# Designing a minibinder against GrpE

The target was the protein GrpE from the Parcubacteria group.

Target sequence: MTPEHQQKDEHQPTEIEKLQKQAEEYLDGWKRAKADYLNQKKEFEKREKEVVQFANAGLIIELIPIYNHLKLALKHKPAHQDTAHWVKGIEHIAQELKTFFSQMGIEEIPTKGQKFNTDQHEAVAHEKREGIEHDVIIEEVEPGYMMLGKTIHPAKVKVAQ

Starting binder sequence: MSRRSSNRTYLEILRRFKRKSDSGNSMAFRLARLFVLLYVALMGGENFEELADAVDNADSMDALLEVLKRAQRRRQ

A model of the two together, with the target as the first chain:
Amino acid sequence: MTPEHQQKDEHQPTEIEKLQKQAEEYLDGWKRAKADYLNQKKEFEKREKEVVQFANAGLIIELIPIYNHLKLALKHKPAHQDTAHWVKGIEHIAQELKTFFSQMGIEEIPTKGQKFNTDQHEAVAHEKREGIEHDVIIEEVEPGYMMLGKTIHPAKVKVAQ
Amino acid sequence: MSRRSSNRTYLEILRRFKRKSDSGNSMAFRLARLFVLLYVALMGGENFEELADAVDNADSMDALLEVLKRAQRRRQ
Repeated sequence: MTPEHQQKDEHQPTEIEKLQKQAEEYLDGWKRAKADYLNQKKEFEKREKEVVQFANAGLIIELIPIYNHLKLALKHKPAHQDTAHWVKGIEHIAQELKTFFSQMGIEEIPTKGQKFNTDQHEAVAHEKREGIEHDVIIEEVEPGYMMLGKTIHPAKVKVAQ
Repeated sequence: MSRRSSNRTYLEILRRFKRKSDSGNSMAFRLARLFVLLYVALMGGENFEELADAVDNADSMDALLEVLKRAQRRRQ
């Protein structure tokens, strides 16, 4: 018996060590390919959801004027005319719609204190205001909304001159 | 213009939701329900709780259409 394959002290890989290394490299490659596939599947599912949400945008836009009118009515309601049950019911509906908008990726556009942005805001008035930088929004006249980063209803604002 | 002209507009909007629901839009019923709830909240006055309960109990677009029509009649 001549075990010519036992050359331990020279750090030369044996045939078994070469095969083990190659198997590890193939396994690592397979794991990387699997991770890439799962990430691409995740991205596709995300994009599919966004397509469905934007397909509903035309219907959602029909809700915005009524919702804005409801918010205005709640803001100016006389406190002593608050019959607790039905006004609380209306406030619940407004909150339900706010939650629904959030689930659909709809956000209210920030206004007061922000710089005027033509992609998000519509200036309905300009006023000179001491202590406020030029082109800063002083007041929100009408709320605006974005859906997944795109403006679907611009906010109407007053801007500092 | 008149309350009748405005009432026709709200009914036509709700019928558009119905057509989208019939063509397979799975969100159209939920949006229609919210639309009628908003109308009832804005226009319902003292009848709000009764009409809102009717919306909550509606299980079809036709039921929602009937609630909207009922809400419109009660404004007279």

All structures and effects described here are model predictions, and none has been tested experimentally.

## Helices 1 and 2 against the target's hydrophobic face

In trial 1, the predicted effect of Y10L+F17H on binding was strongly unfavorable. In the starting design, which served as the baseline, these helix 1 residues lay against target I66 and L59, respectively. The variant could not be placed reliably on the target. A polar histidine may suit L59 poorly, although the smaller side chain at position 10 could also have contributed.

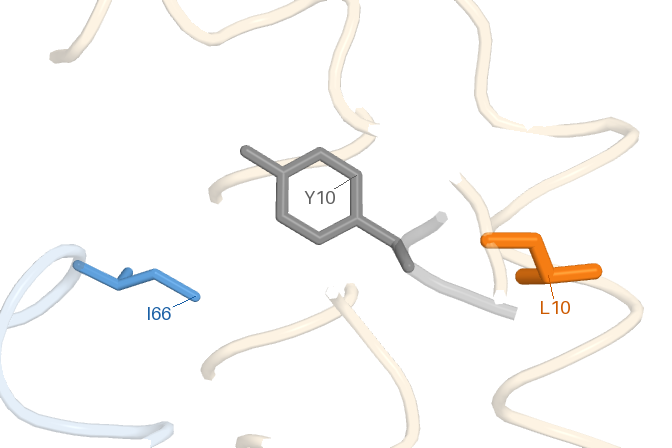
Y10L near target I66, overlaid on the baseline pose, with the old side chain gray, the new one orange and target residues blue. Here and below, any dashes link polar atoms that lie close in one sampled model; the text counts only contacts that most of the models share.

In trial 2, L34V+L38I likely beat the baseline on binding. On helix 2, V34 still met target L97 and F100, while I38 kept target I66, Y67 and L97 and added L70. Binder F17, L31 and Y39 gained contacts, whereas M27 and R30 left target F100. Both mutations preserved hydrophobic character, so the benefit may have come from a subtle repacking. This variant became the baseline.

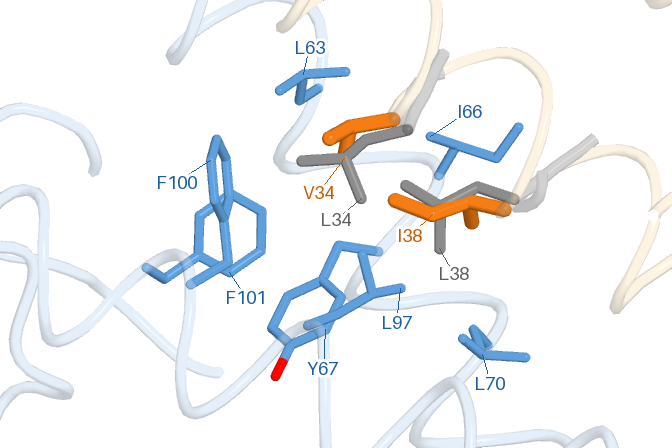
L34V+L38I among target I66, Y67, L70, L97 and F100.

In trial 3, the F35A+L42V variant was predicted to bind far more weakly. On helix 2, F35 had covered target L63 and I66, but alanine only grazed L63. V42 kept target H69 and L70 and exchanged I66 for A73. Shortening both side chains probably left the hydrophobic surface around I66 poorly covered, even though binder I13 now reached it.

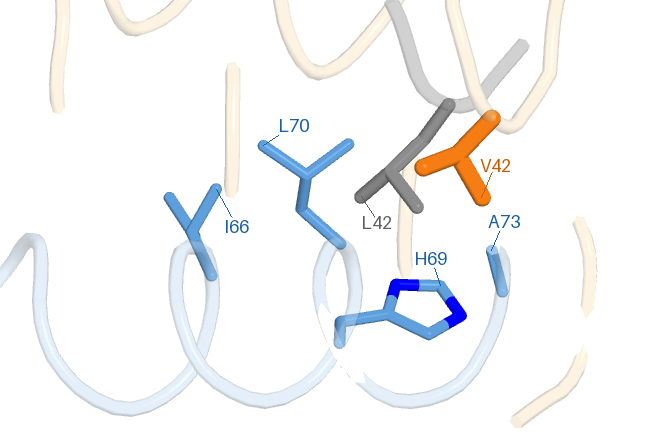
L42V beside target I66, H69, L70 and A73.

In trial 4, the sequence containing I13Y+L37I bound much more loosely in the model. Binder I13 had rested against target E62, and L37 against target I93, but no dependable arrangement emerged for the variant. Either the bulky tyrosine or isoleucine's branching near the backbone could have disturbed the fit.

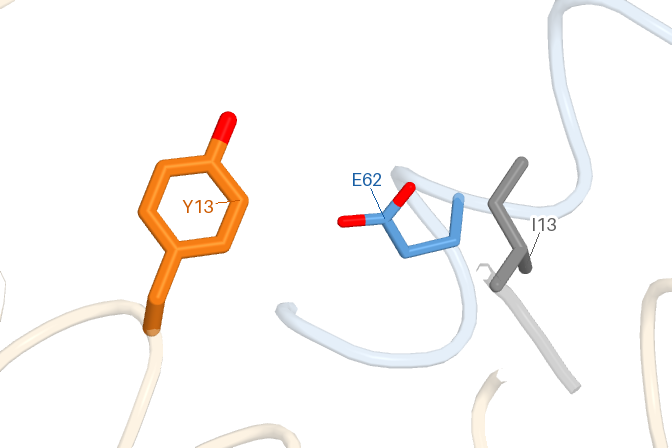
I13Y near target E62, overlaid on the baseline pose.

In trial 5, introducing F35W+L42V sharply decreased the predicted affinity. The variant's position on the target was uncertain, so new contacts could not be assigned. Tryptophan might have crowded target L63 and I66, but L42V was shared with trial 3 and could have contributed to both losses.

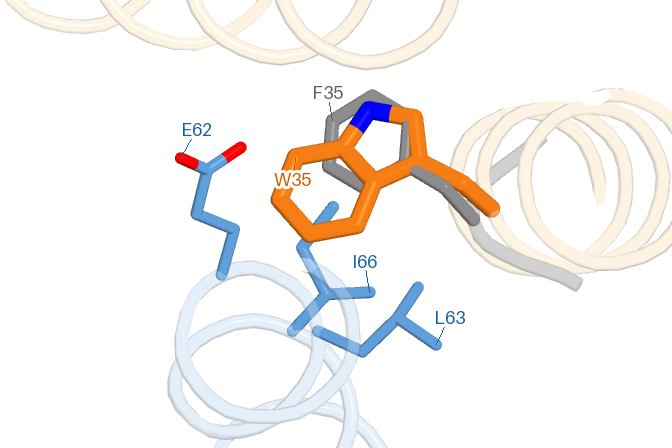
F35W beside target E62, L63 and I66.

## Around target I93 and the neighboring helical surface

In trial 6, L37F+E46A likely disfavored complex formation. F37 met target I93 as leucine had, and loop position 46 made no lasting contact in either form. However, binder F48 lost target I93, and L31 lost target M104. The new ring may have displaced F48 from their shared partner.

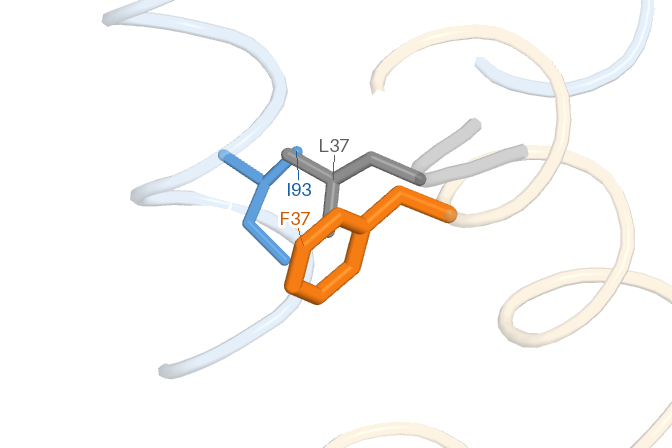
L37F beside target I93.

In trial 7, the computed effect of S6E+A52E on binding was favorable. Position 6 on helix 1 remained out of steady contact. On helix 3, E52 reached target I93, which alanine had not. Glutamate's methylene groups can lie against a hydrophobic residue while its charge stays in water, which may explain the gain, though S6E could have helped indirectly. Both mutations entered the baseline.

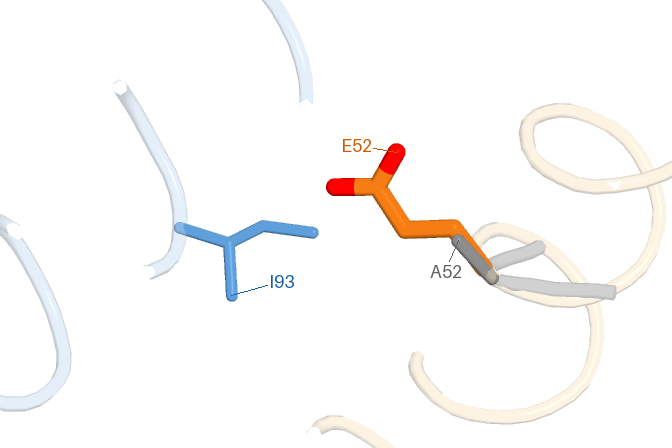
A52E beside target I93.

In trial 8, F35A+L42V, repeated on the new baseline, likely lost heavily on binding. A35 again only brushed target L63, and V42 kept just a marginal contact with target L70. Binder Y39 left target I66, and E49 lost its hydrogen bond to target H85. The added glutamates evidently could not offset the missing hydrophobic bulk.

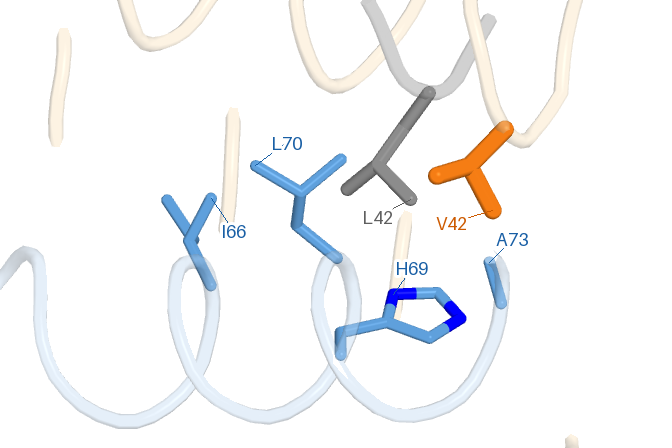
L42V with target I66, H69, L70 and A73.

In trial 9, the Y10W+L37Y variant was expected to bind far more weakly. The original residues had touched target I66 and I93, respectively, and the enlarged pair gave no trustworthy model of the complex. Crowding at either site was plausible, as was the cost of burying a tyrosine hydroxyl near I93.

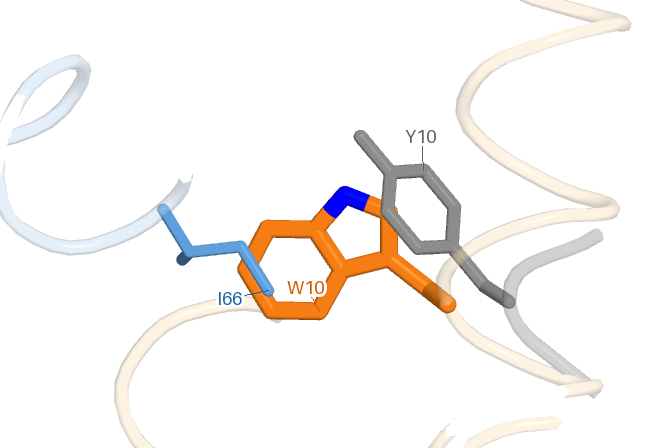
Y10W beside target I66.

In trial 10, the sequence containing L37F+E52L was predicted to bind much more loosely. F37 retained target I93, but L52 lost the contact that glutamate had made there. Binder F48 withdrew from target G89 and I93, and M27 from target M104. The echo of trial 6 strengthened the inference that a ring at position 37 competed with F48.

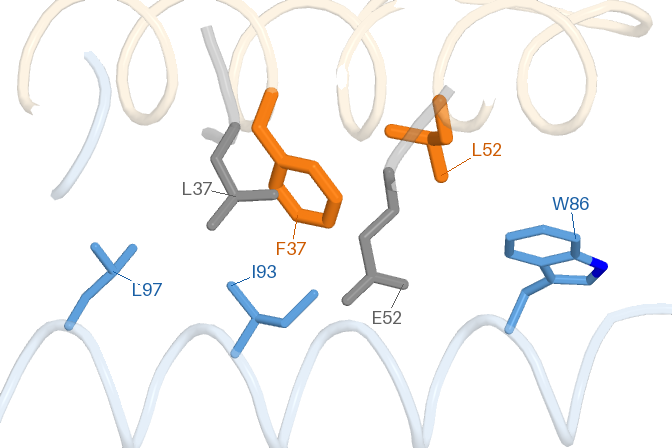
L37F+E52L near target W86, I93 and L97.

## Charged and aromatic residues flanking the core

In trial 11, introducing R8E+D56R increased the predicted affinity. Position 8 on helix 1 made no steady contact before or after. On helix 3, where aspartate had lacked a target partner, R56 formed a salt bridge with target E96. Placing a long, positive side chain near that acid offered the simplest explanation, although R8E was not tested separately. The pair was carried forward.

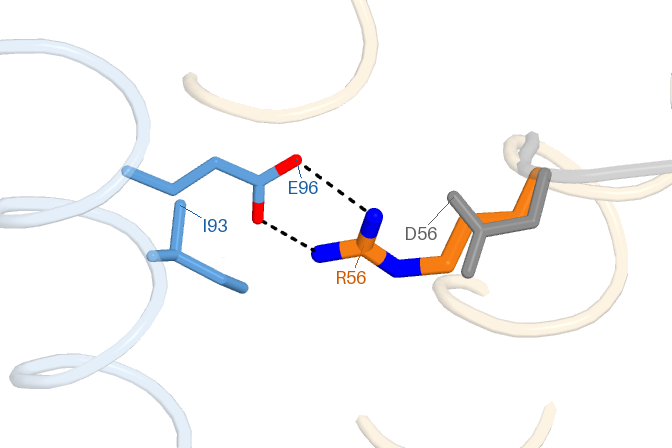
D56R near target I93 and E96.

In trial 12, S2L+F17H likely disfavored complex formation severely. Binder S2 lay in a loop without a stable target contact, whereas F17 covered target L59 and L63. As in trial 1, the variant had no well-defined placement. Their shared mutation, F17H, was the likelier cause, since histidine is a smaller and more polar partner for leucines.

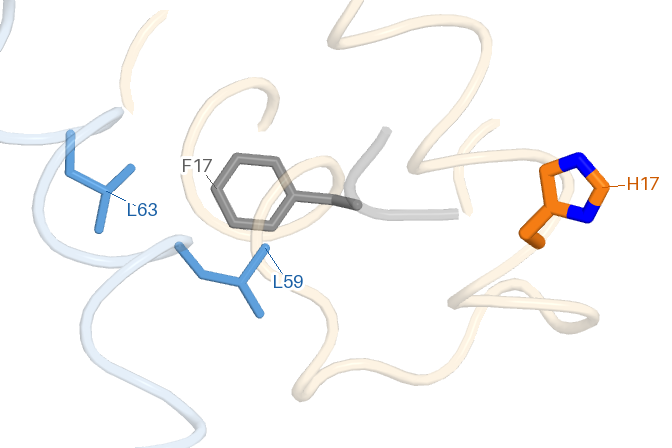
F17H near target L59 and L63, overlaid on the baseline pose.

## The middle of helix 2

In trial 13, the modelled effect of I38L+E52L on binding was strongly unfavorable. L38 preserved isoleucine's contacts with target I66, Y67, L70 and L97, and L52 still reached target I93. Binder V34 gained target L63 and F101, while A41 lost target I90. These shifts did not explain so large a drop, though E52L had also accompanied the loss in trial 10.

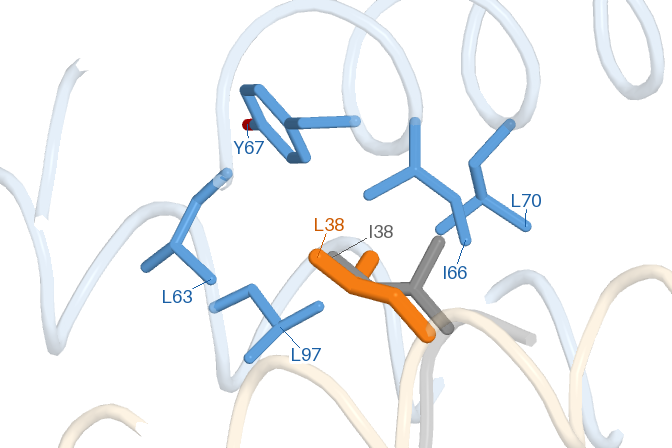
I38L among target L63, I66, Y67, L70 and L97.

In trial 14, R30G+F35W likely lost to the baseline on binding. Glycine gave up the contact of R30 with target F100 and may have loosened helix 2. W35 still covered target L63 and I66, so tryptophan could fit here, but binder Y10, F17 and E52 lost target I66, L63 and I93, respectively.

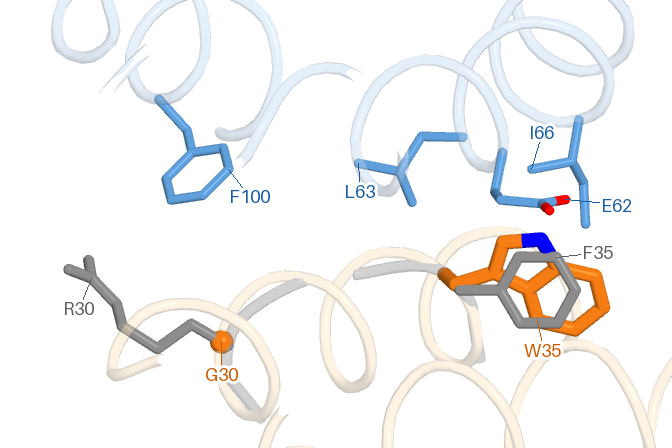
R30G+F35W near target E62, L63, I66 and F100.

In trial 15, the I38Y+E49Q variant bound far more weakly in the prediction. Binder I38 had sat among target I66, Y67, L70 and L97, and E49 had hydrogen-bonded to target H85. No convincing complex was obtained. Tyrosine was probably too large and polar for the hydrophobic site, though removing the charge at position 49 may also have mattered.

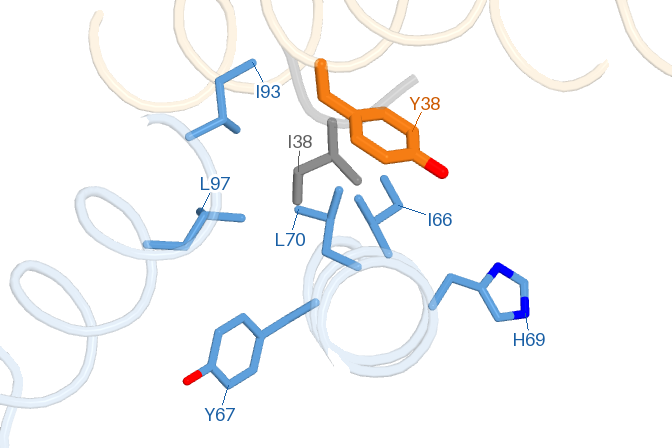
I38Y among target I66, Y67, H69, L70, I93 and L97.

In trial 16, the sequence containing V34L+I38L was predicted to bind more tightly, and it became the baseline. L34 kept target L97 and F100, while L38 traded target L70 for L63. Binder A41 gained target L70 and I93, although Y10, F17 and L31 lost target I66, L63 and M104, respectively. This reversed trial 2, suggesting that the preferred packing depended on the mutations acquired since. It also showed that I38L was not harmful in every context.

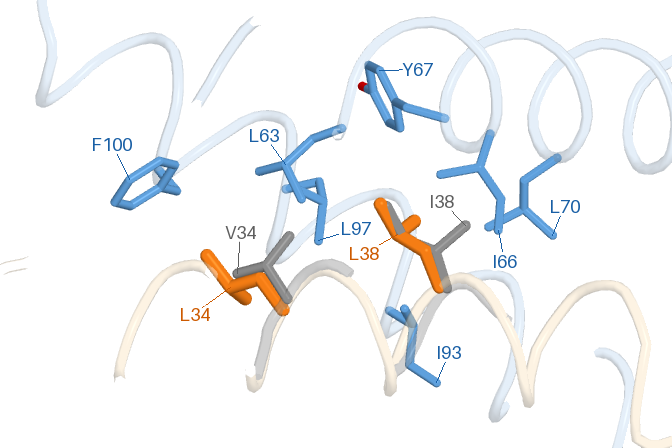
V34L+I38L among target L63, I66, Y67, L70, I93, L97 and F100.

## The interface as a whole

The best design came from trial 16 and was predicted to bind far better than the start, with a confidently modelled interface. It differed from the start only by S6E+R8E+A52E+D56R.

Final binder sequence: MSRRSENETYLEILRRFKRKSDSGNSMAFRLARLFVLLYVALMGGENFEELEDAVRNADSMDALLEVLKRAQRRRQ

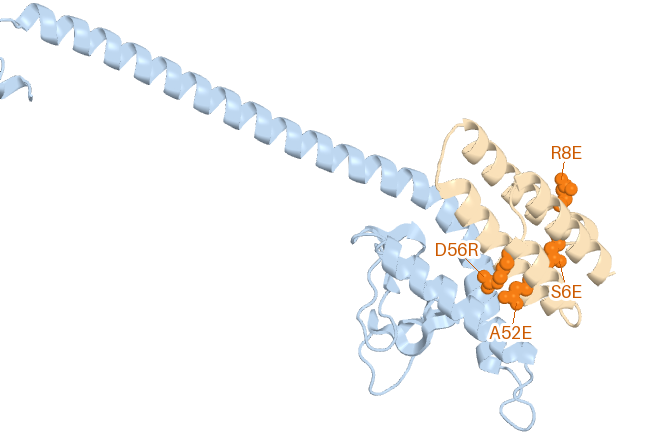
The final complex, with the target pale blue, the binder pale orange and side chains that differ from the start shown as orange spheres.

The predictions favored a hydrophobic helix 2 as the core of the interface. Binder L31 and L34 covered target F100 and its neighbors, F35 and L38 met target L63 and I66, and A41 and L42 reached target L70. Aliphatic residues suited positions 34 and 38, with leucines preferred in the final context. On either side, the favored designs kept F17 against target L59, and L37 and F48 against target I93.

Around this core, the predictions favored complementary charges, with binder R16 facing target E62 and R56 facing target E96. They also favored glutamate at position 52, although its contact with target I93 did not persist in the final model.

The changes to avoid were histidine at position 17, shrinking positions 35 and 42 together, aromatic rings at 37 or 38, tryptophan at 35 and leucine at 52. Because every trial paired its mutations, the case against any single one remained an inference.